A phenylalanine on a loop of the target, a protein kinase-like domain-containing protein from Anthemideae, offers an aromatic ring to the nanobody studied here.

Target sequence: MSLTWVRRLEISVGVAHALSFIHYDEPRDFSVIHRNIYSDIVYLNDEWEPKLSGFRRSMKIKASERHHSFDDGACPYTPGYVDSTLMETNTVNHKSDMYSFGIVLFEVLCGRESVIDSDSNKYLAPLAVTHYKEKTLNEIIDWDLWSQMDSQSFNIFAETAYACLNEERSKRPNIDEIVPRLEKALELQLEHQNALYYMS

Starting nanobody: QVQLVESGGGLVQAGGSLRLSCGASGTISDFNGLGWYRQASGKQRELVASILFDGFTFYADSVKGRFTISRDNAKNTVYLQMNSLKPEDTAVYYCKAVYIRRGKAYNYWGQGTQVTVSS

The two are predicted to dock like this:
């Protein structure tokens, strides 16, 4: 789908708000870990407004314990969206959702699904991480999309997505930290497009 | 602009039932989440129940098994069925709706309806 950078930012911010609602919405005594975030559970209506779904595997936890790890049980996971800690320890916390969200952000940025069985780069995560570290993400972004991006908007978005993929859960940002970062990326892109209008 | 109006509160004996309604001026199927909150005198407002876009529901432990949240998209209304009421359920009950559009989250609150449970 050939969505504009502004629209992709709006979708990303919208999903971030939905996650913030389930992780940190106050006032309440509990928090929710989604446990199954991937692109197919993000529904887009006719106005391209994102709706988070797929809560059948969600876990309710005490808000005061949101930093604790919890036994995931024998719940199936979606390949390409879960971190190694889940696969090694069978535990989850809200930072598990942050990893999965980071994968979705890179899918939004790169315009491909996380897992493509027939591709020599089957998994998006290692591909995107490598390109981020080498400052070559533009090589896996459609040129038309890349040409739209304000550099500061892109940098904040890419840095945010990368931070979510930290192998150490404790080093990943909380969703409440992510929301303002993505909102800033959107704001900068809107200002960029307004400036281009006046220069033309 | 979305307006939410609660109704159905009142005085009820312990063990009784009430059904709260929340009518919305906006289409409720477009909201990202809908919920009921309550605030007892001198306490912080707390979440009681929520219903998400796909119909999935969450409940506070204090009401689980006794309260049921539901919605009727045709009537543009959210309900809270409250059974086996206890004096501890006495509070002002508020409806909340969350709408996400163009990268912004909008939170709409109703004015509240009083529920009083006598022993």
């Amino acid at each position: 789908m050939s969505l504009t950078w502004v629209r992709r930012l709006e979708i990303s911010v919208g999903v971030a708000h939905a996650l913030s609602f389930i992780h940190y919405d106050e006032p309440r005594d509990f928090s929710v870990i989604h446990r199954n975030i991937y692109s197919d559970i993000v529904y887009l209506n006719d106005e391209w407004e994102p709706k988070l779904s797929g809560f059948r595997r969600s876990m309710k936890i005490k808000a005061s314990e949101r930093h604790h790890s919890f036994d995931d049980g024998a719940c199936p996971y979606t390949p390409g969206y879960v971190d190694s800690t889940l696969m090694e320890t069978n535990t989850v916390n809200h930072k598990s959702d942050m990893y999965s969200f980071g994968i979705v952000l890179f899918e939004v940025l790169c315009g491909r699904e996380s897992v493509i069985d027939s591709d020599s780069n089957k998994y998006l995560a290692p591909l995107a991480v490598t390109h981020y570290k080498e400052k070559t993400l533009n090589e896996i972004i459609d040129w038309d999309l890349w040409s739209q991006m304000d550099s500061q908007s892109f940098n904040i978005f890419a840095e945010t997505a990368y931070a979510c993929l930290n192998e150490e859960r404790s080093k990943r940002p909380n969703i409440d930290e992510i929301v303002p970062r993505l909102e800033k990326a959107l704001e900068l892109q809107l200002e960029h497009q307004n400036a281009l209008y006046y220069m033309s | 602009q979305v307006q939410l109006v609660e109704s159905g509160g009142g005085l009820v004996q312990a063990g009784g039932s009430l059904r709260l309604s929340c009518g919305a001026s906006g289409t409720i199927s477009d909201f990202n989440g809908l919920g009921w909150y309550r605030q007892a005198s001198g306490k912080q407002r707390e979440l009681v129940a929520s219903i998400l876009f796909d119909g999935f529901t969450f409940y506070a432990d204090s009401v689980k098994g006794r309260f049921t949240i539901s919605r009727d998209n045709a009537k543009n209304t959210v309900y809270l069925q409250m059974n086996s009421l206890k004096p501890e359920d006495t509070a002002v009950y508020y409806c909340k709706a969350v709408y996400i559009r163009r990268g912004k989250a909008y939170n709409y609150w109703g004015q509240g309806t009083q529920v009083t449970v006598s022993s």

That residue, target F55, initially meets binder L52, F56 and F58 in CDR2. CDR1 lies by target K51, while CDR3 spans target E49 and the helix running from R7 to F21. Numbering is sequential along each chain. Structures and effects on binding alike are computed predictions, not measurements. Each step makes replacements in the best design so far, called the parent, and is compared with it.

## Step 1: D54Q+G103H

D54Q+G103H is expected to hurt greatly. In the parent, binder D54 rests against target S53 and hydrogen-bonds to the backbone of target G54, while binder G103 grazes a helical surface. The variant has no reliable pose. Glutamine may be too long for the backbone bond, or histidine too bulky beside the helices.

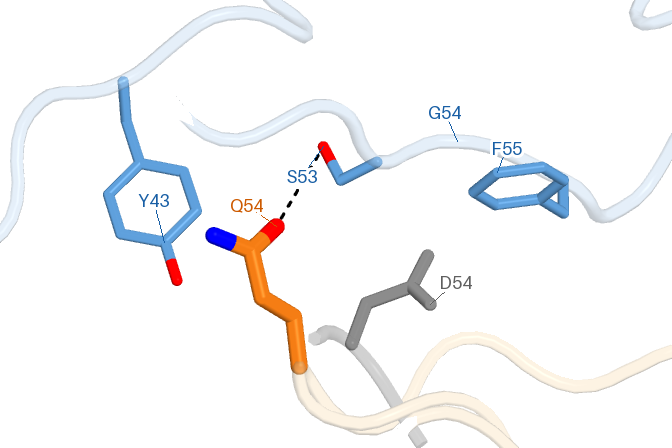
D54Q, with the old side chain in gray, the new one in orange, and target Y43, S53, G54 and F55 in blue. In every panel, a dashed line is a polar contact in that particular model; the text follows the consensus of the predictions, so the two can differ.

## Step 2: F31R+G103P

By the score, F31R+G103P is far inferior. Binder F31 only brushes target K51, and binder G103 makes similarly light contacts, yet the variant cannot be placed with confidence. Proline may forbid a CDR3 turn that glycine allows, and arginine may be repelled by the lysine.

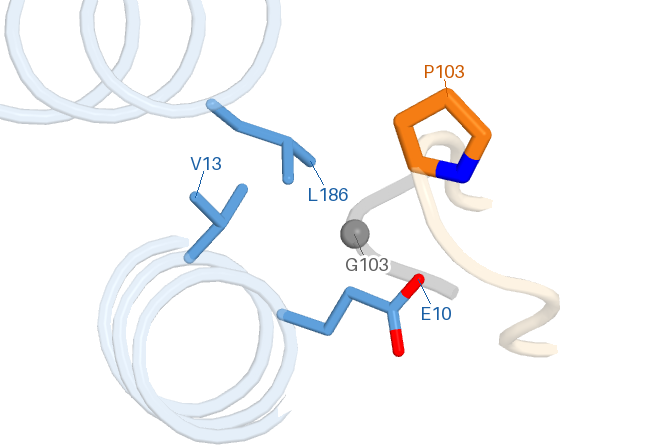
G103P overlaid on the parent's pose, with target E10, V13 and L186.

## Step 3: D54Y+F56N

D54Y+F56N is computed to be strongly unfavorable. It removes both the aspartate bonded to target G54 and a binder ring lying against target F55, and no dependable pose remains. Tyrosine may crowd the loop, while asparagine offers little nonpolar surface to a phenylalanine.

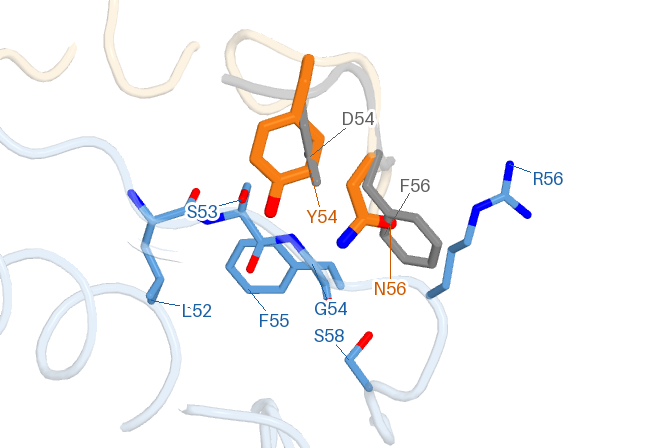
D54Y+F56N superimposed on the parent's pose, near target S53, G54, F55 and R56.

## Step 4: L52Q+F58P

The pair L52Q+F58P is expected to hurt badly. In the parent, binder L52 touches target F21 and F55, and binder F58 covers target F30, V32 and F55. The new contacts are uncertain, but a polar amide seems ill suited to this hydrophobic patch, and proline could distort the binder's strand.

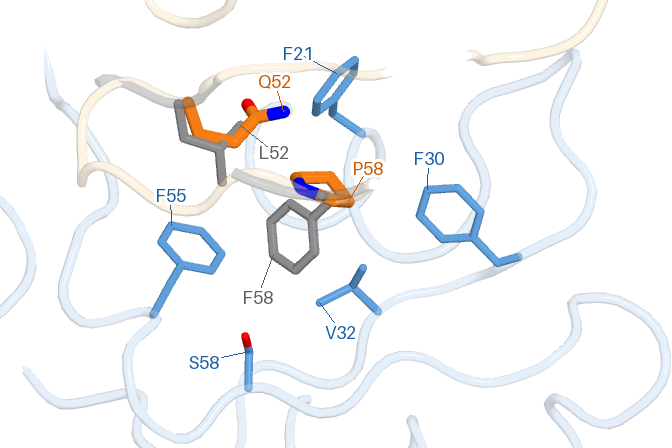
L52Q+F58P laid over the parent's pose, with target F21, F30, V32 and F55.

## Step 5: N32D+Y99R

N32D+Y99R is much inferior by the score. Binder N32 hydrogen-bonds to target K51 and the backbone of target P50, and binder Y99 both bonds to and leans on target E49. The variant's placement is unresolved. Although both new charges look complementary, aspartate cannot donate a hydrogen bond as asparagine does, and arginine lacks the ring; either loss could matter.

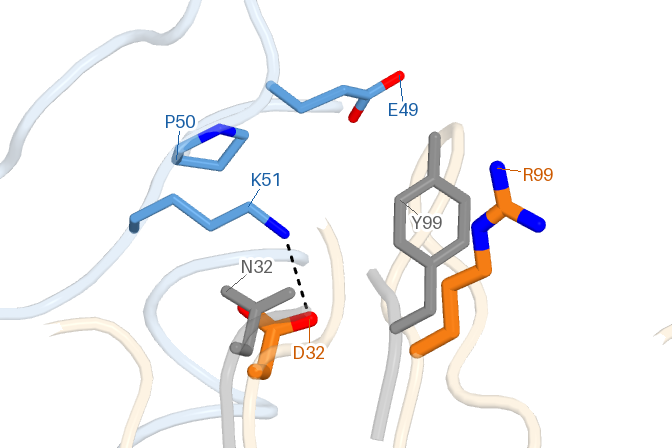
N32D+Y99R beside target E49, P50 and K51.

## Step 6: F56S+Y99R

F56S+Y99R is computed to be highly unfavorable. The binder gives up rings against target F55 and E49, and no trustworthy pose emerges. Y99R now figures in two large losses, which casts suspicion on it, though serine may simply be too small to cover target F55.

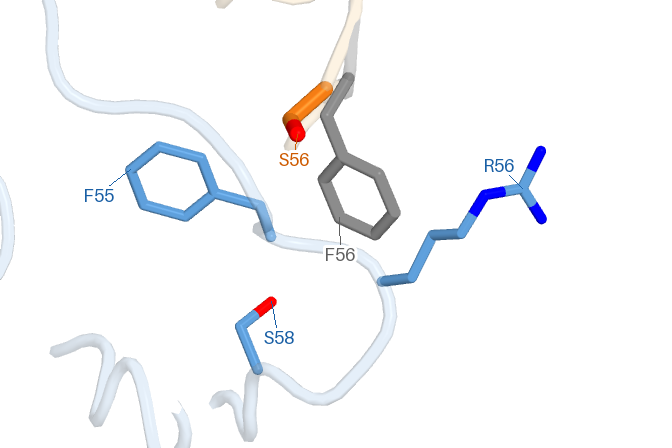
F56S placed on the parent's pose, with target F55, R56 and S58.

## Step 7: D30Q+A105M

D30Q+A105M is expected to help, and it becomes the parent. Binder Q30 keeps the backbone hydrogen bond to target K51 and adds a bond to target N45, plausibly through its longer reach. Binder M105 meets target H17 as alanine did, with more surface to offer. Either could supply the gain.

Elsewhere, binder D54 gains a bond to the backbone of target F55, binder N32 loses its bond to target K51, and binder L52 leaves target F21.

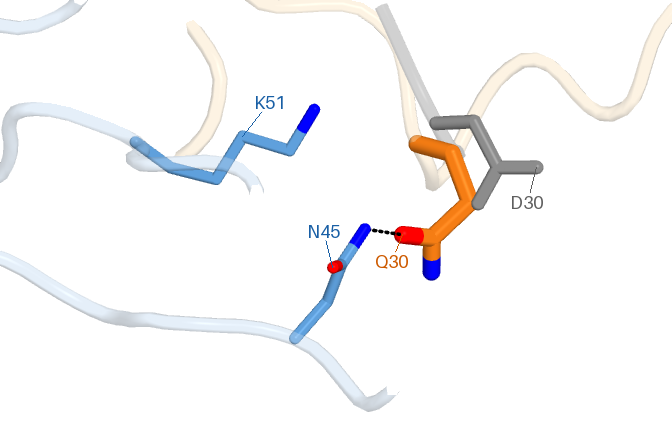
D30Q with target N45 and K51.

## Step 8: G33A+L34V

G33A+L34V is superior by the score and is carried forward. Binder G33 had no steady contact, whereas the methyl group of A33 reaches target F21, perhaps filling a small gap. Neither leucine nor valine at binder position 34 holds a target contact, but an indirect contribution through the shape of CDR1 remains possible.

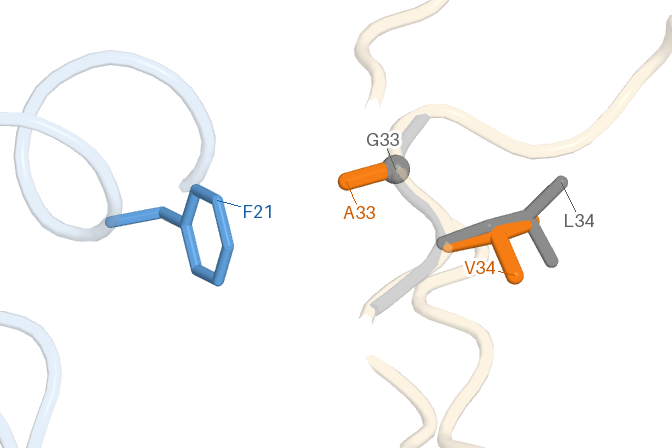
G33A+L34V with target F21.

## Step 9: N32A+L52I

N32A+L52I is computed to be very unfavorable. Binder A32 loses the hydrogen bond to the backbone of target P50 and only skims target K51, while I52 stays against target F55. New links from binder Q30 to target K51 and binder R101 to target E47 do not compensate. The lost backbone bond is the likelier cause, though isoleucine's branching may also cost something.

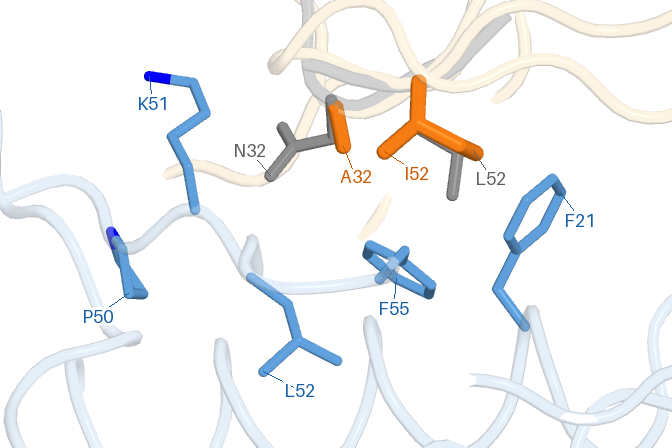
N32A+L52I among target F21, P50, K51 and F55.

## Step 10: N32G+I100L

By the score, N32G+I100L is far inferior to the parent. Glycine removes the amide that bonds to target P50, and leucine reshapes the side chain seated on target G14, H17 and A18. With no credible pose for the variant, a looser CDR1 and a poorer fit to the helix are both possible.

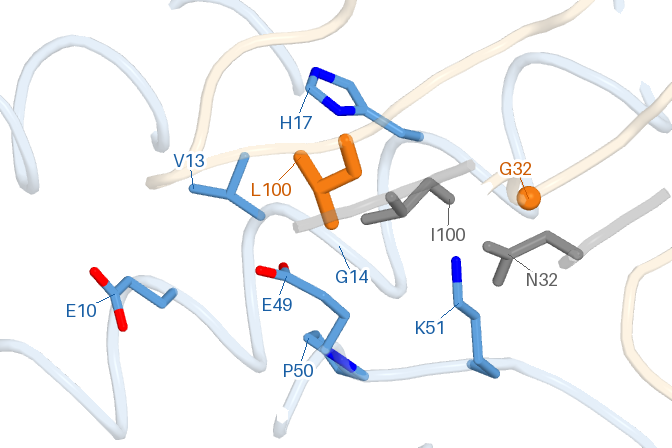
N32G+I100L with target G14, H17, P50 and K51.

## Step 11: F53Q+Y99H

F53Q+Y99H is expected to hurt severely. Binder F53 lies on target Y43 and K51, where a flat ring suits both the tyrosine and the lysine's aliphatic stem. The variant settles into no clear position. Glutamine probably covers that surface less well, and histidine may not reach target E49 as tyrosine does.

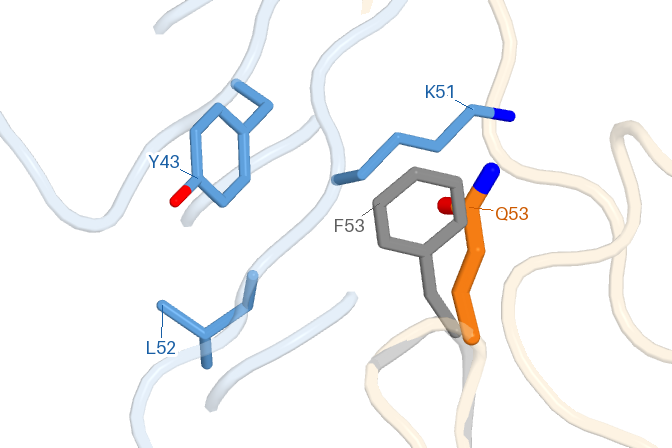
F53Q overlaid on the parent's pose, with target Y43, K51 and L52.

## Step 12: N32G+R102E

N32G+R102E is computed to be strongly unfavorable. Binder R102 rests on target E10 but lies near the like charge of target R7. Glutamate might relieve that repulsion only to create another with E10. The pose is uncertain, and the repeated removal of binder N32 could also explain the loss.

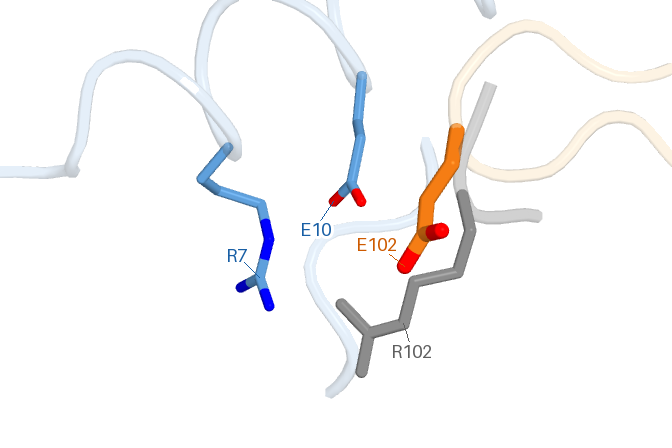
R102E superimposed on the parent's pose, with target R7 and E10.

## Step 13: L52N+F56M

The combination L52N+F56M is greatly inferior by the score. Both original binder residues press against target F55, and their replacements yield no reliable arrangement. A polar asparagine and a flexible methionine presumably enclose that ring less well.

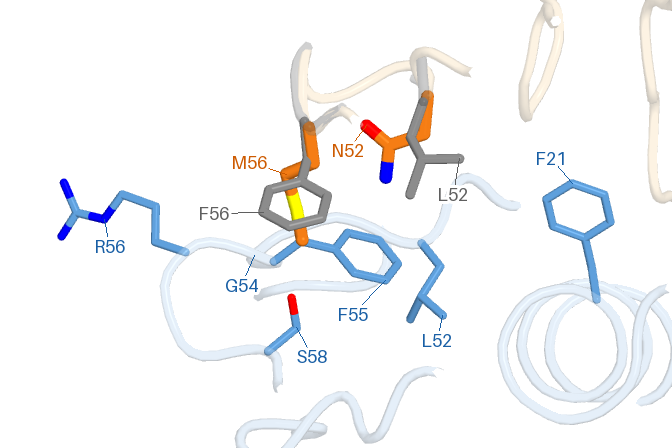
L52N+F56M laid over the parent's pose, near target F21, G54 and F55.

## Step 14: A33Y+L52V

A33Y+L52V is expected to hurt, though less than the earlier setbacks. Binder Y33 still meets target F21, V52 still meets target F55, and binder F58 regains a contact with F55. The contacts do not explain the decline; tyrosine may be oversized for its space, or valine too short.

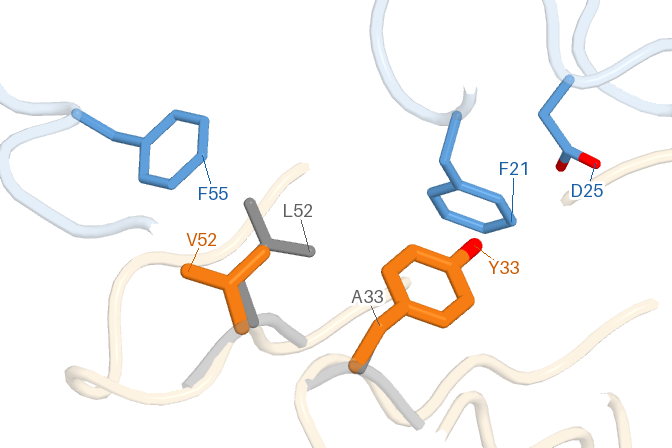
A33Y+L52V with target F21, D25 and F55.

## Step 15: Y99W+R102L

Y99W+R102L is computed to be highly unfavorable. Binder W99 keeps both the hydrogen bond and the packing with target E49, and L102 stays on target E10 without the repulsion from target R7. The contacts thus give little warning. Arginine's charge may be useful near E10, or tryptophan may fit less comfortably.

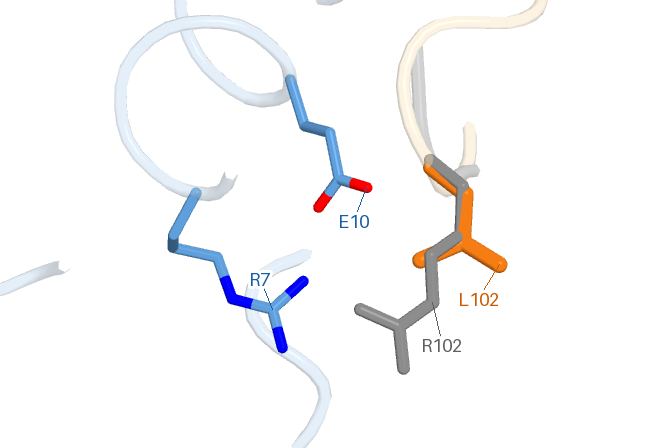
R102L beside target R7 and E10.

## Step 16: Y59D+R101H

Y59D+R101H is computed to be favorable, and it becomes the parent. Binder D59 retains the backbone hydrogen bond to target K60 and brings a negative charge near that lysine, although it forms no salt bridge. At binder position 101, histidine still lies against target E49 but trades the salt bridge for a hydrogen bond. Charge complementarity or histidine's compact fit could account for the gain.

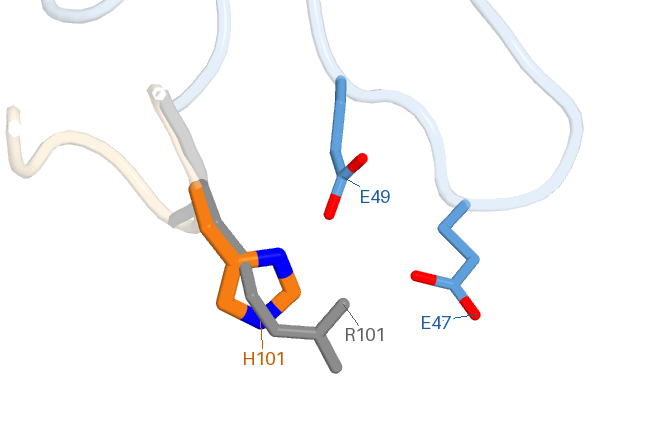
R101H with target E47 and E49.

## Step 17: Y99I+R102F

By the score, Y99I+R102F is far inferior. Binder I99 has no hydrogen-bonding side chain and loses steady contact with the target, while F102 remains on target E10. Binder N32 recovers its bond to target K51, to no avail. Losing the tyrosine's hold on target E49 is a plausible cause, but the arginine is removed too.

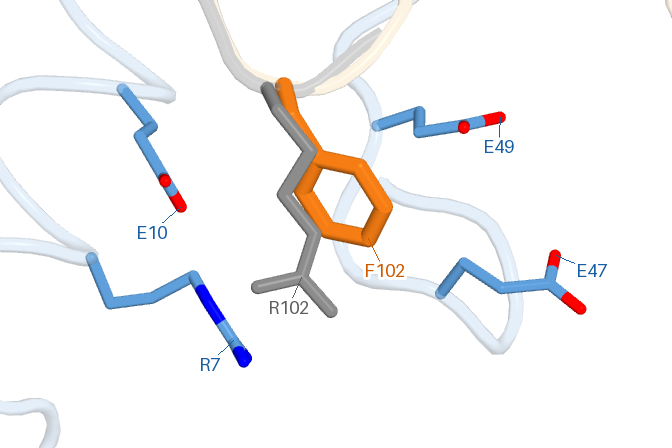
R102F with target R7, E10, E47 and E49.

## Step 18: D54T+R102Q

D54T+R102Q is expected to hurt greatly. Charged binder residues at target G54 and E10 become neutral, and the complex has no well-defined pose. Threonine may fail to reproduce aspartate's bond to the target backbone, and glutamine would lack arginine's attraction to E10.

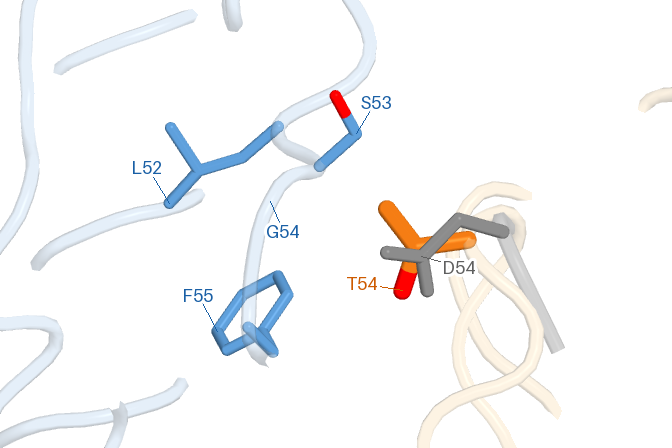
D54T placed on the parent's pose, with target S53, G54 and F55.

## The resulting design

The best design comes from step 16 and carries D30Q+G33A+L34V+Y59D+R101H+A105M. It is far superior to the start by the score, and its interface is predicted with confidence.

Final nanobody: QVQLVESGGGLVQAGGSLRLSCGASGTISQFNAVGWYRQASGKQRELVASILFDGFTFDADSVKGRFTISRDNAKNTVYLQMNSLKPEDTAVYYCKAVYIHRGKMYNYWGQGTQVTVSS

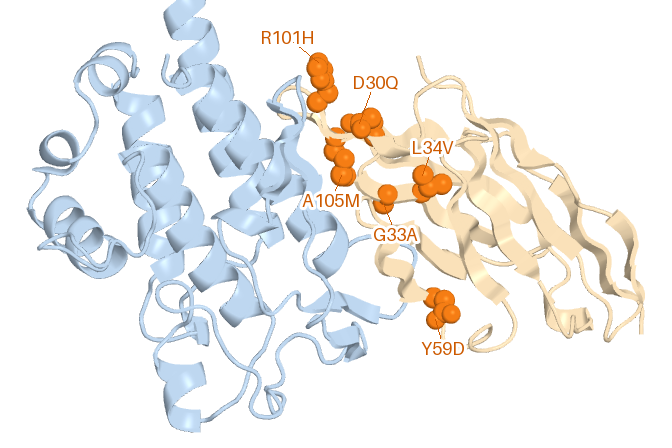
The whole final complex, with the target in pale blue, the binder in pale orange, and side chains that differ from the start as orange spheres.

The predictions favor hydrophobic cover for the target's aromatic residues: binder L52 and F56 on target F55, binder F58 on target F30 and V32, binder F53 on target Y43, and a small A33 alongside V98 on target F21. Binder I100 and M105 extend this cover to target H17.

They also favor well-placed polar groups: binder N32 and D54 bonded to the target backbone at P50 and G54, binder Q30 reaching target N45, and the hydrogen-bonding rings of binder Y99 and H101 on target E49. Acidic binder D59 and D61 sit by target K60. Binder Y37, R45, L47 and K96 hold the target loop around D25 and P27, but are untested.

Because every replacement comes paired with another, the cautions are inferences. The predictions disfavor polar substitutes in the hydrophobic CDR2 patch, giving up binder N32, D54 or Y99, and bulky or rigid residues at binder G103. They also favor keeping binder R102 against target E10, since every variant lacking it fares far worse despite the arginine's closeness to target R7.